Nanobody changes against a Tissierella carrier domain

A histidine on a loop of our target, a carrier domain-containing protein from Tissierella, sat at one end of the binding site, offering both a ring to pack against and a partner for hydrogen bonds. Beside it lay a hydrophobic patch bordered by charged residues. Every structure and binding effect here was predicted by computation, and none was measured in a laboratory.

The target sequence: MHSKKNIEKKVIEIVEKICSREVEQINTNIFMNPFYMSSRELAYIFIELEKEYNIDLNELVEEYKNHTVANLIDAVVKVTSLAEVV

The starting nanobody: QVQLQESGGGSVQAGGSLKLSCAASGRTSSIDAMGWFRQAPGQDREFVATISWGGSTDYADSVKGRFTISRDNAKNTGYLQMNSLKPEDTAVYYCAAEIPLGGNGFPIFAYWGQGTQVTVSS

Predicted complex (target, then binder):
């Protein structure tokens, strides 16, 4: 089940788990105040999403266009849609 | 785009050494840092080491003093020298390249290799 709403919930859960803090806004830069995500934390998030959705990590990163949780959600939606067509 | 290819994996007895290589090709001028992650059977992938373009390094606590990361910028190749290997170091080792993405200078691990197996027997 890969609806955008379900993907949004799961992505937020994964981000909160790995960073040990709540996602309060999805359209702000994740590396800046107040979230201050590290590049290492983002790498772990990509790895967990690869596992959760059985998707190619390099394809996921290609769809990741800016540093927001909203864009991460959109990237996962795009890559899971492409994987199901093939 | 950047392609990464690992090599140098294999089997070794505990206490032994291996040196991993990660050759980068494509648009390699954008690479800010190179790093290594590993995944043991039944475990999540974990950070091992990074080296910046300027030579600054960072290591996971579990490998400090035993592993040394280096890079040859002219060859676009990163290296991981692994000494005093333990059975716990058995894993698939993945190379990753960190680039500044999104035009605002925040580097991320954007490109990943396919992995090379390291097996350490007791």
């Amino acid at each position: 089940m890969h609806s955008k709403k379900n993907i949004e919930k799961k992505v937020i859960e994964i981000v909160e788990k790995i960073c040990s803090r709540e996602v309060e806004q999805i359209n702000t830069n994740i590396f800046m105040n107040p979230f201050y995500m590290s590049s290492r934390e983002l790498a772990y998030i990509f790895i967990e999403l690869e596992k959760e959705y059985n998707i190619d990590l390099n394809e996921l990163v290609e769809e990741y266009k800016n540093h927001t949780v909203a864009n991460l959600i959109d990237a996962v939606v795009k890559v899971t849609s492409l994987a199901e067509v093939v | 785009q950047v392609q990464l290819q690992e090599s140098g994996g294999g089997s070794v007895q505990a206490g032994g050494s291996l040196k991993l290589s990660c050759a980068a090709s494509g648009r390699t001028s954008s690479i800010d840092a190179m790093g290594w992650f590993r995944q043991a059977p039944g475990q999540d992938r974990e950070f091992v080491a990074t080296i910046s373009w300027g030579g600054s390094t960072d290591y996971a606590d579990s490998v400090k003093g035993r592993f040394t990361i280096s890079r040859d910028n002219a060859k676009n190749t990163g290296y991981l020298q692994m000494n005093s290997l333990k059975p716990e170091d058995t894993a698939v080792y993945y190379c990753a390249a960190e680039i500044p993405l999104g035009g605002n200078g925040f580097p991320i691990f954007a490109y990943w290799g396919q992995g090379t197996q390291v097996t350490v027997s007791s």

Numbering runs sequentially along each chain, without an antibody scheme. The histidine was the target's His67. The binder's CDR3 loop covered it and the neighbouring patch, while framework residues lay against the helical stretch from the target's Ser39 to Lys51. Each mutant was made from, and compared with, the best design so far, which I will call the reference.

1. We began with leucine in place of the binder's Phe106, a CDR3 residue that rested on the target's Phe31, Met32 and His67. The resulting nanobody was predicted to be a looser binder than the reference. Its position on the target could not be modelled reliably, but leucine probably lacked the broad, flat face needed to span those residues.

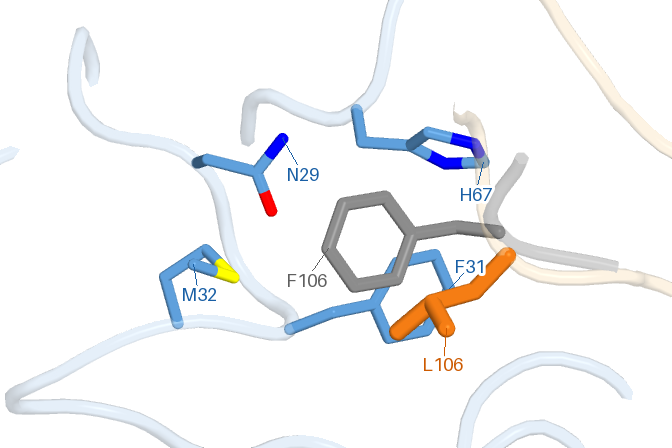
Leucine in place of Phe106 near the target's Phe31, Met32 and His67, with the old side chain gray, the new one orange and target residues blue. In every panel, a dashed line is a polar contact in that particular model; the text counts only contacts that most of the models share.

2. Next came tryptophan in place of Leu101, isoleucine in place of Phe106 and serine in place of Ala110, all in CDR3. Leu101 had packed against the target's Tyr64 and made a backbone hydrogen bond to His67, Phe106 had lain as before, and Ala110 had grazed Asn58 and Val61. With these changes, predicted affinity fell. No dependable pose emerged, and although losing the ring at 106 was a suspect, the effects could not be separated.

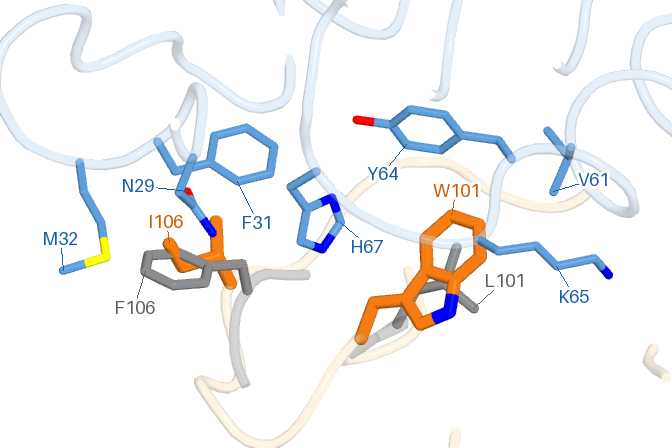
Tryptophan in place of Leu101 and isoleucine in place of Phe106, with the target's Phe31, Met32, Tyr64 and His67.

3. We assessed glycine in place of the binder's Leu101, the residue against the target's Tyr64 and His67. In the prediction, this mutant underperformed the reference. Its placement was uncertain, but glycine offered Tyr64 no side chain and may also have made the loop floppier.

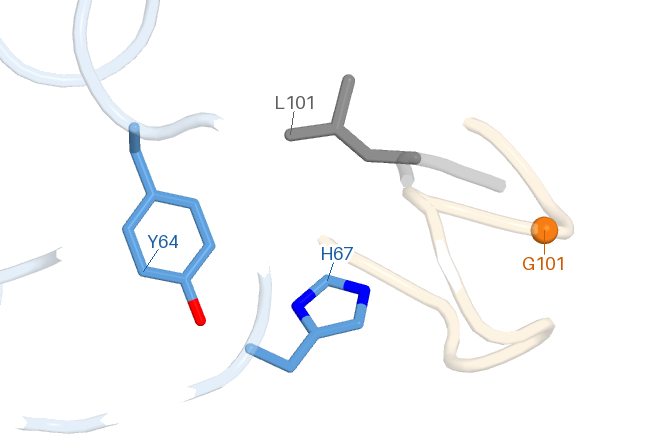
Glycine in place of Leu101, laid onto the earlier design's pose beside the target's Tyr64 and His67.

4. This mutant had aspartate in place of Asn104, a CDR3 residue that only brushed the target's Asn29 and His67. The bottom line was that predicted binding was about the same, so the reference stayed. Asp104 formed a hydrogen bond to Asn29, and the binder's Phe106 gained a backbone hydrogen bond to His67. Such bonds may have done little more than replace bonds to water.

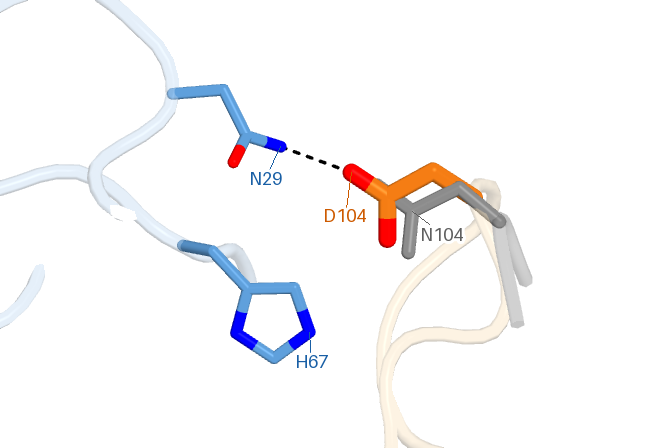
Aspartate in place of Asn104, with the target's Asn29 and His67.

5. Here CDR3 received valine in place of Leu101, leucine in place of Ala110 and methionine in place of Tyr111. Leu101 had leaned on the target's Tyr64, while Ala110 had skimmed Asn58 and Val61, and Tyr111 Asn58 and Glu62. As I read the prediction, this was a loss for binding. The model settled on no clear arrangement, so a shorter reach at 101 was only one possible cause.

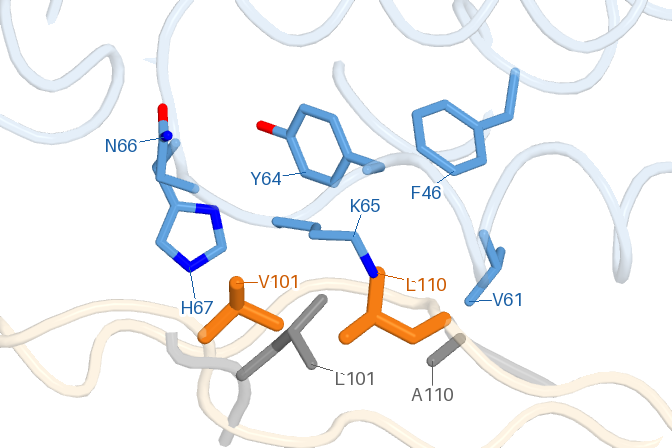
Valine in place of Leu101 and leucine in place of Ala110, with the target's Phe46, Val61, Tyr64 and His67.

6. We then had tryptophan alone in place of the binder's Leu101, whose packing partner had been the target's Tyr64. This mutant was expected to bind more avidly, and it became the reference. Trp101 spread across Val61, Glu62, Tyr64 and His67, kept the backbone hydrogen bond to His67 and added a hydrogen bond to the backbone of Tyr64. The large indole, with its NH donor, seemed to use surface that leucine had left uncovered. That pointed to the changes at 106 or 110 as the trouble in mutant 2.

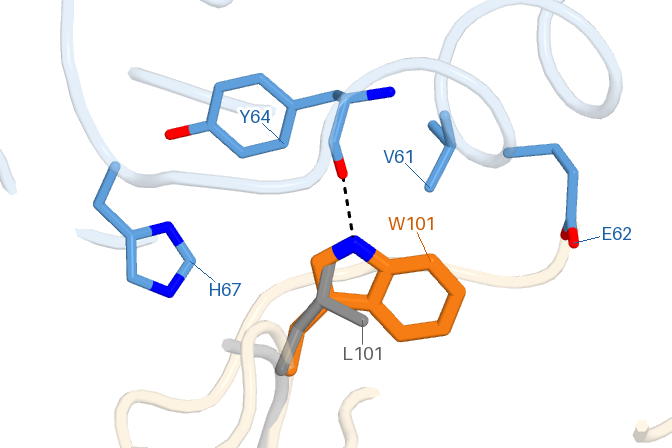
Tryptophan in place of Leu101, with the target's Val61, Glu62, Tyr64 and His67.

7. Next door we evaluated leucine in place of the binder's Gly102, which had made glancing contact with the target's Lys65 and His67. The result was a looser predicted binder than the reference. Leu102 packed against Tyr64, Lys65, Asn66 and His67, so added contact did not explain the outcome. Perhaps the loop needed glycine's backbone freedom.

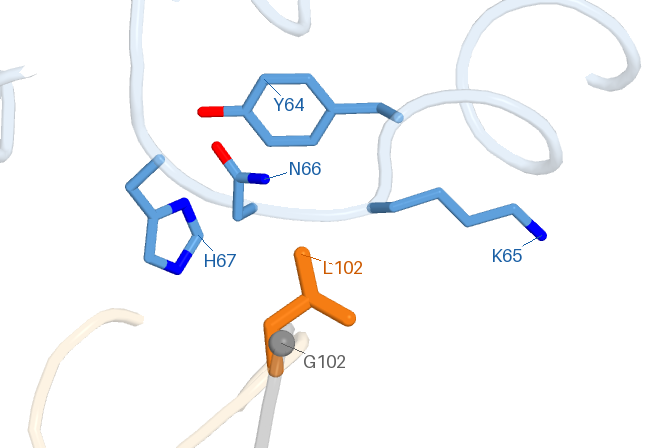
Leucine in place of Gly102, with the target's Tyr64, Lys65, Asn66 and His67.

8. This mutant combined glutamine in place of Glu98, arginine in place of Asn104 and isoleucine in place of Phe106. These CDR3 residues had, respectively, hydrogen-bonded to the target's Ser39, brushed Asn29 and His67, and covered Phe31, Met32 and His67. With the new side chains, computed affinity fell sharply. There was no trustworthy pose to inspect. Removal of the ring at 106 had again accompanied a loss, though the two charge changes could have contributed.

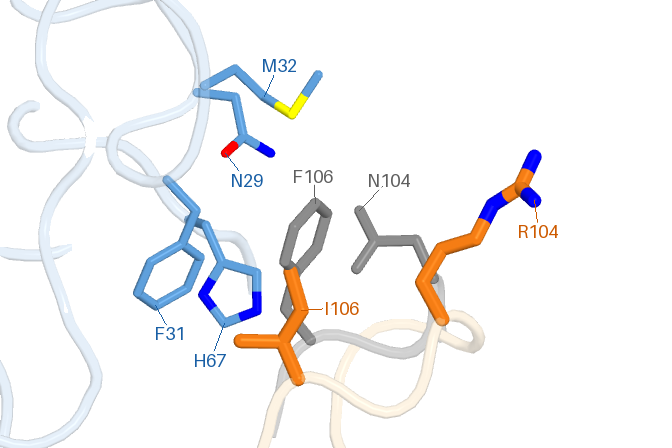
Isoleucine in place of Phe106 and arginine in place of Asn104, with the target's Asn29, Phe31, Met32 and His67.

9. We assessed isoleucine in place of Trp101, phenylalanine in place of Pro107 and lysine in place of Ile108. The binder's Trp101 had covered the surface around the target's Tyr64, Pro107 had grazed Ser39, and Ile108 had nestled among Phe31, Leu42, Phe46 and Tyr64. The mutant was predicted to underperform the reference badly. It could not be placed with confidence, but giving up the indole and putting a charge into a hydrophobic pocket were both plausible costs.

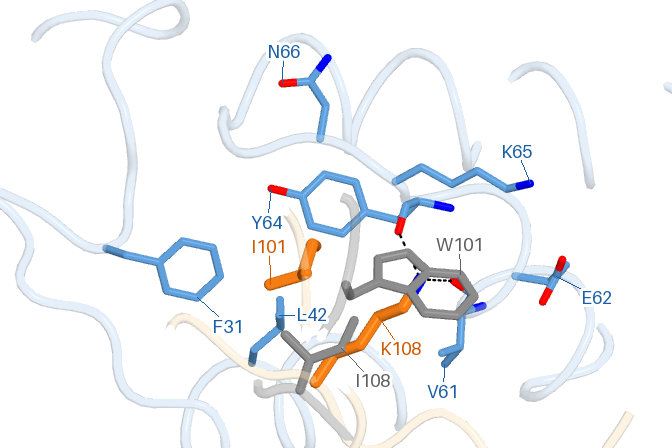
Lysine in place of Ile108 and isoleucine in place of Trp101, with the target's Phe31, Leu42, Val61 and Tyr64.

10. Then came glutamate in place of Asn104, methionine in place of Pro107 and threonine in place of Ile108. The binder's Asn104 had lightly met the target's Asn29 and His67, and Pro107 Ser39, while Ile108 had occupied the pocket. The upshot was much poorer predicted binding. The pose was unresolved. A smaller, polar threonine probably suited the pocket badly, although it was never tested alone.

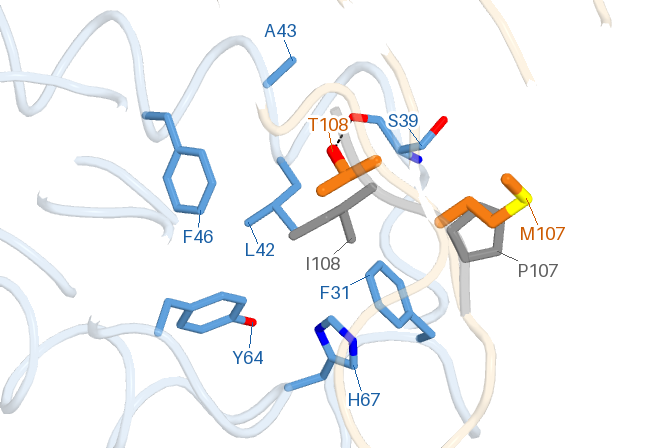
Threonine in place of Ile108 and methionine in place of Pro107, with the target's Phe31, Ser39, Leu42 and Phe46.

11. This mutant carried valine in place of Ile99, a CDR3 residue with no lasting contact with the target. The way I saw it, this was a predicted gain for binding, and it became the reference. Val99 made no steady contact either, so the interface offered no explanation. An effect on the loop's own packing was possible.

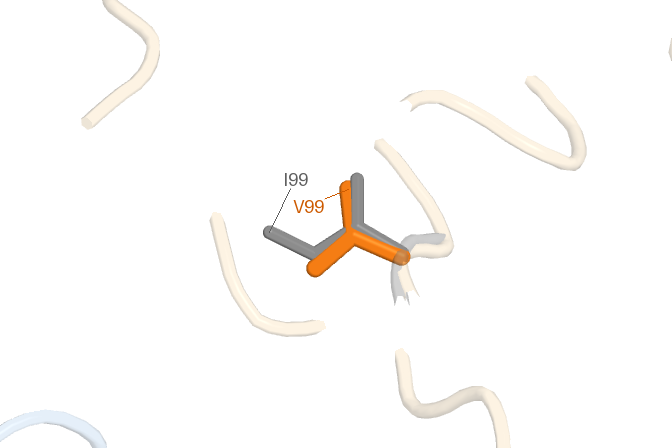
Valine in place of Ile99, with no target residue close enough to be drawn.

12. We turned to threonine in place of the binder's Pro107, which had just reached the target's Ser39. This mutant was expected to bind much as the reference did, and it was set aside. Thr107 brushed Phe31 and Ser39, suggesting a peripheral position where proline's rigidity was dispensable.

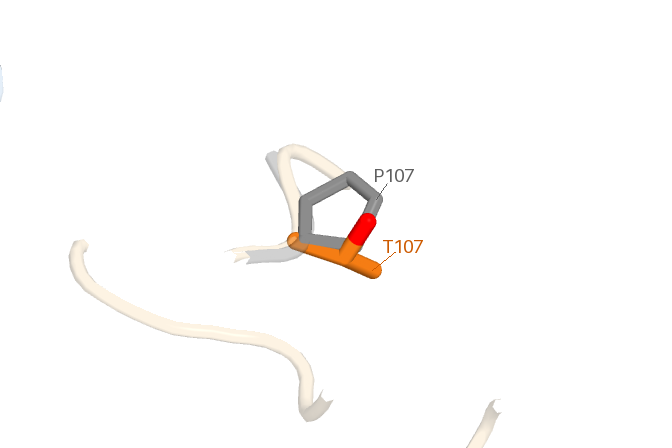
Threonine in place of Pro107, with no target residue near enough to be drawn.

13. Now we evaluated leucine in place of Ile108, tyrosine in place of Phe109 and isoleucine in place of Ala110. The binder's Ile108 had filled the pocket, Phe109 had rested on the target's Ser39 and Ala43, and Ala110 had skimmed Asn58 and Val61. The resulting binder was predicted to be far looser than the reference. Leu108 left the pocket and made a backbone hydrogen bond to His67, Tyr109 lay on Val61, and Ile110 on Leu42 and Ala43. The binder's Trp101 traded Val61 and Tyr64 for Lys65 and Asn66. The loop had apparently slipped out of register, displacing its anchors.

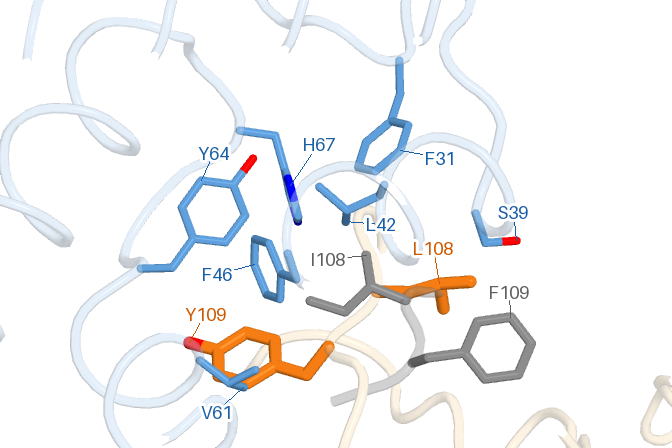
Leucine in place of Ile108 and tyrosine in place of Phe109, with the target's Ser39, Leu42, Phe46, Val61 and Tyr64.

14. We revisited aspartate in place of the binder's Asn104, which in this reference grazed only the target's Asn29. With this change, modelled affinity stayed about where it was, and the reference stood. Asp104 hydrogen-bonded to Asn29 and His67, but polar bonds at this edge again seemed to buy little.

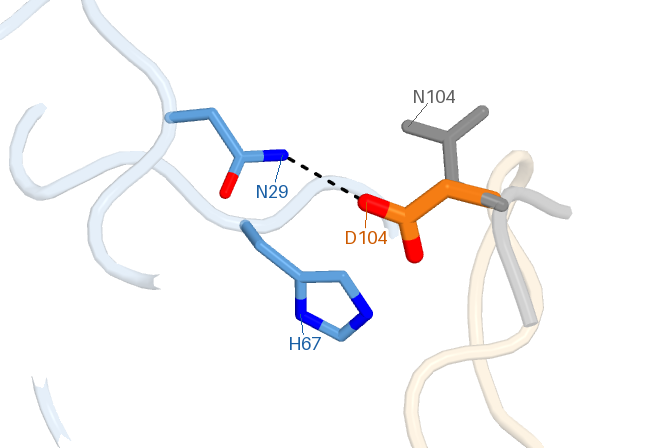
Aspartate in place of Asn104, beside the target's Asn29 and His67.

15. We assessed leucine alone in place of the binder's Ile108, the residue among the target's Phe31, Leu42, Phe46 and Tyr64. Its predicted performance was far below the reference's. Leu108 kept Leu42, Phe46 and Tyr64 and reached Val61, but lost Phe31. The binder's Phe106 exchanged its packing on His67 for a backbone hydrogen bond. Since leucine and isoleucine are isomers, the pocket appeared to select for shape, and this change could have explained much of the loss in mutant 13.

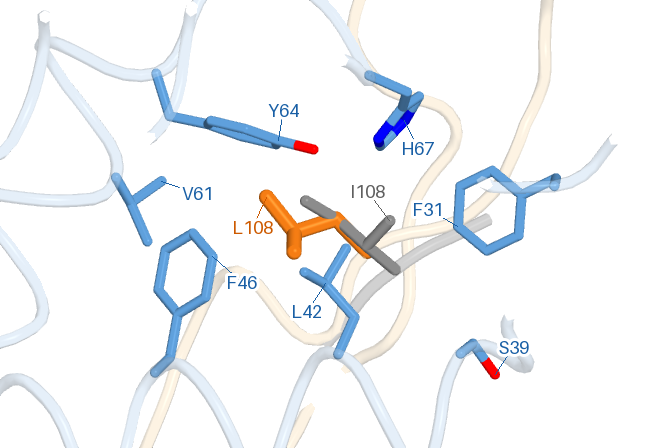
Leucine in place of Ile108, with the target's Phe31, Leu42, Phe46, Val61 and Tyr64.

16. In CDR2 we had phenylalanine in place of Asp58, which had formed a salt bridge with the target's Arg40. The bottom line was poorer predicted binding. Phe58 packed against Arg40, but a ring evidently could not make up for the lost charge pair.

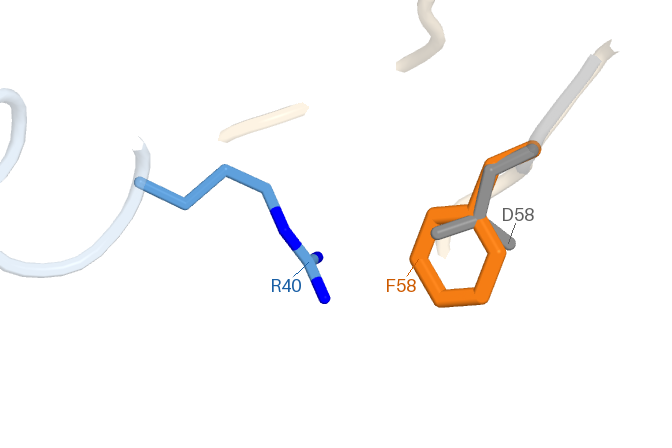
Phenylalanine in place of Asp58, with the target's Arg40.

17. This mutant brought together arginine in place of Trp53, aspartate in place of Asn104 and threonine in place of Pro107. Trp53, in CDR2, had made no steady target contact, while the CDR3 residues had grazed the target's Asn29 and Ser39, respectively. I read the prediction as a gain for binding, and all three changes entered the reference. Arg53 had no steady contact, Asp104 hydrogen-bonded to Asn29 and His67, and Thr107 brushed Phe31 and Ser39. The last two had each been neutral alone, and Arg53 was never isolated, so the gain could have come from arginine or from the combination.

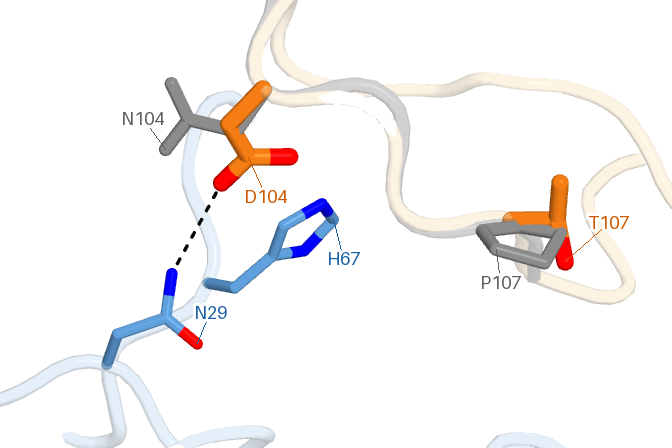
Aspartate in place of Asn104 and threonine in place of Pro107, with the target's Asn29 and His67.

18. We examined leucine in place of the binder's Phe109, which had lain on the target's Ser39 and Ala43. This mutant was expected to bind about as avidly as the reference, which we kept. Leu109 held on to Ala43 only, and the binder's Phe37 lost its contact there. A medium-sized hydrophobic side chain seemed sufficient at 109.

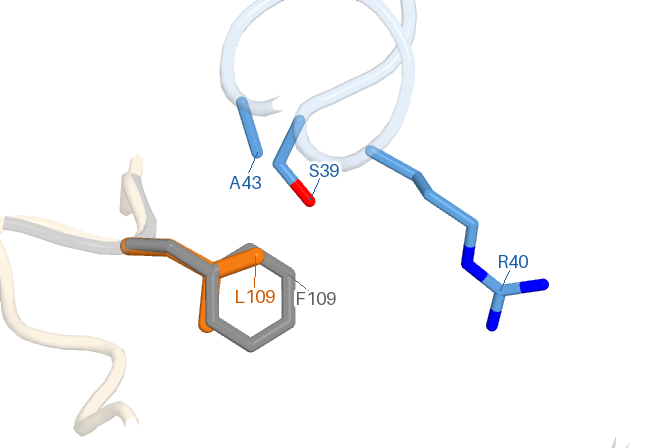
Leucine in place of Phe109, with the target's Ser39, Arg40 and Ala43.

The best design overall was mutant 17, carrying Arg53, Val99, Trp101, Asp104 and Thr107. It was predicted to bind far better than the start, with moderate confidence in the modelled interface.

Its sequence: QVQLQESGGGSVQAGGSLKLSCAASGRTSSIDAMGWFRQAPGQDREFVATISRGGSTDYADSVKGRFTISRDNAKNTGYLQMNSLKPEDTAVYYCAAEVPWGGDGFTIFAYWGQGTQVTVSS

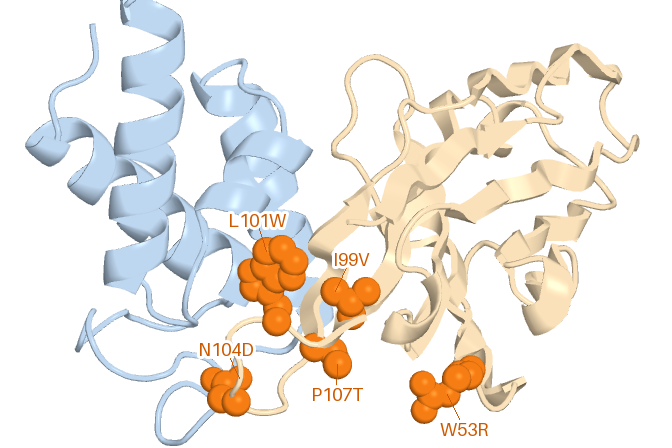
The whole final complex, with the target pale blue, the binder pale orange and side chains that differ from the start as orange spheres.

So what did this target want? Above all, the predictions favored closely fitted hydrophobic side chains in CDR3: tryptophan at 101 across the target's Val61, Glu62, Tyr64 and His67, phenylalanine at 106 over Phe31, Met32 and His67, and isoleucine at 108 among Phe31, Leu42, Phe46 and Tyr64. They also favored aspartate at 58 opposite Arg40, glycine at 102 and, for unclear reasons, valine at 99. Positions 104, 107 and 109 tolerated the single changes tried.

The framework supplied the rest of the interface, though it was never varied. The binder's Phe37, Phe47 and Trp112 packed against the target's helices, while its Asp44 and Arg45 formed salt bridges with the target's Lys51 and Glu50.

The predictions argued against shrinking 101, putting leucine at 102, removing the ring at 106 or the charge at 58, and altering 108, even to leucine. Charged or polar residues at 108 also looked unfavorable, though they were seen only alongside other changes.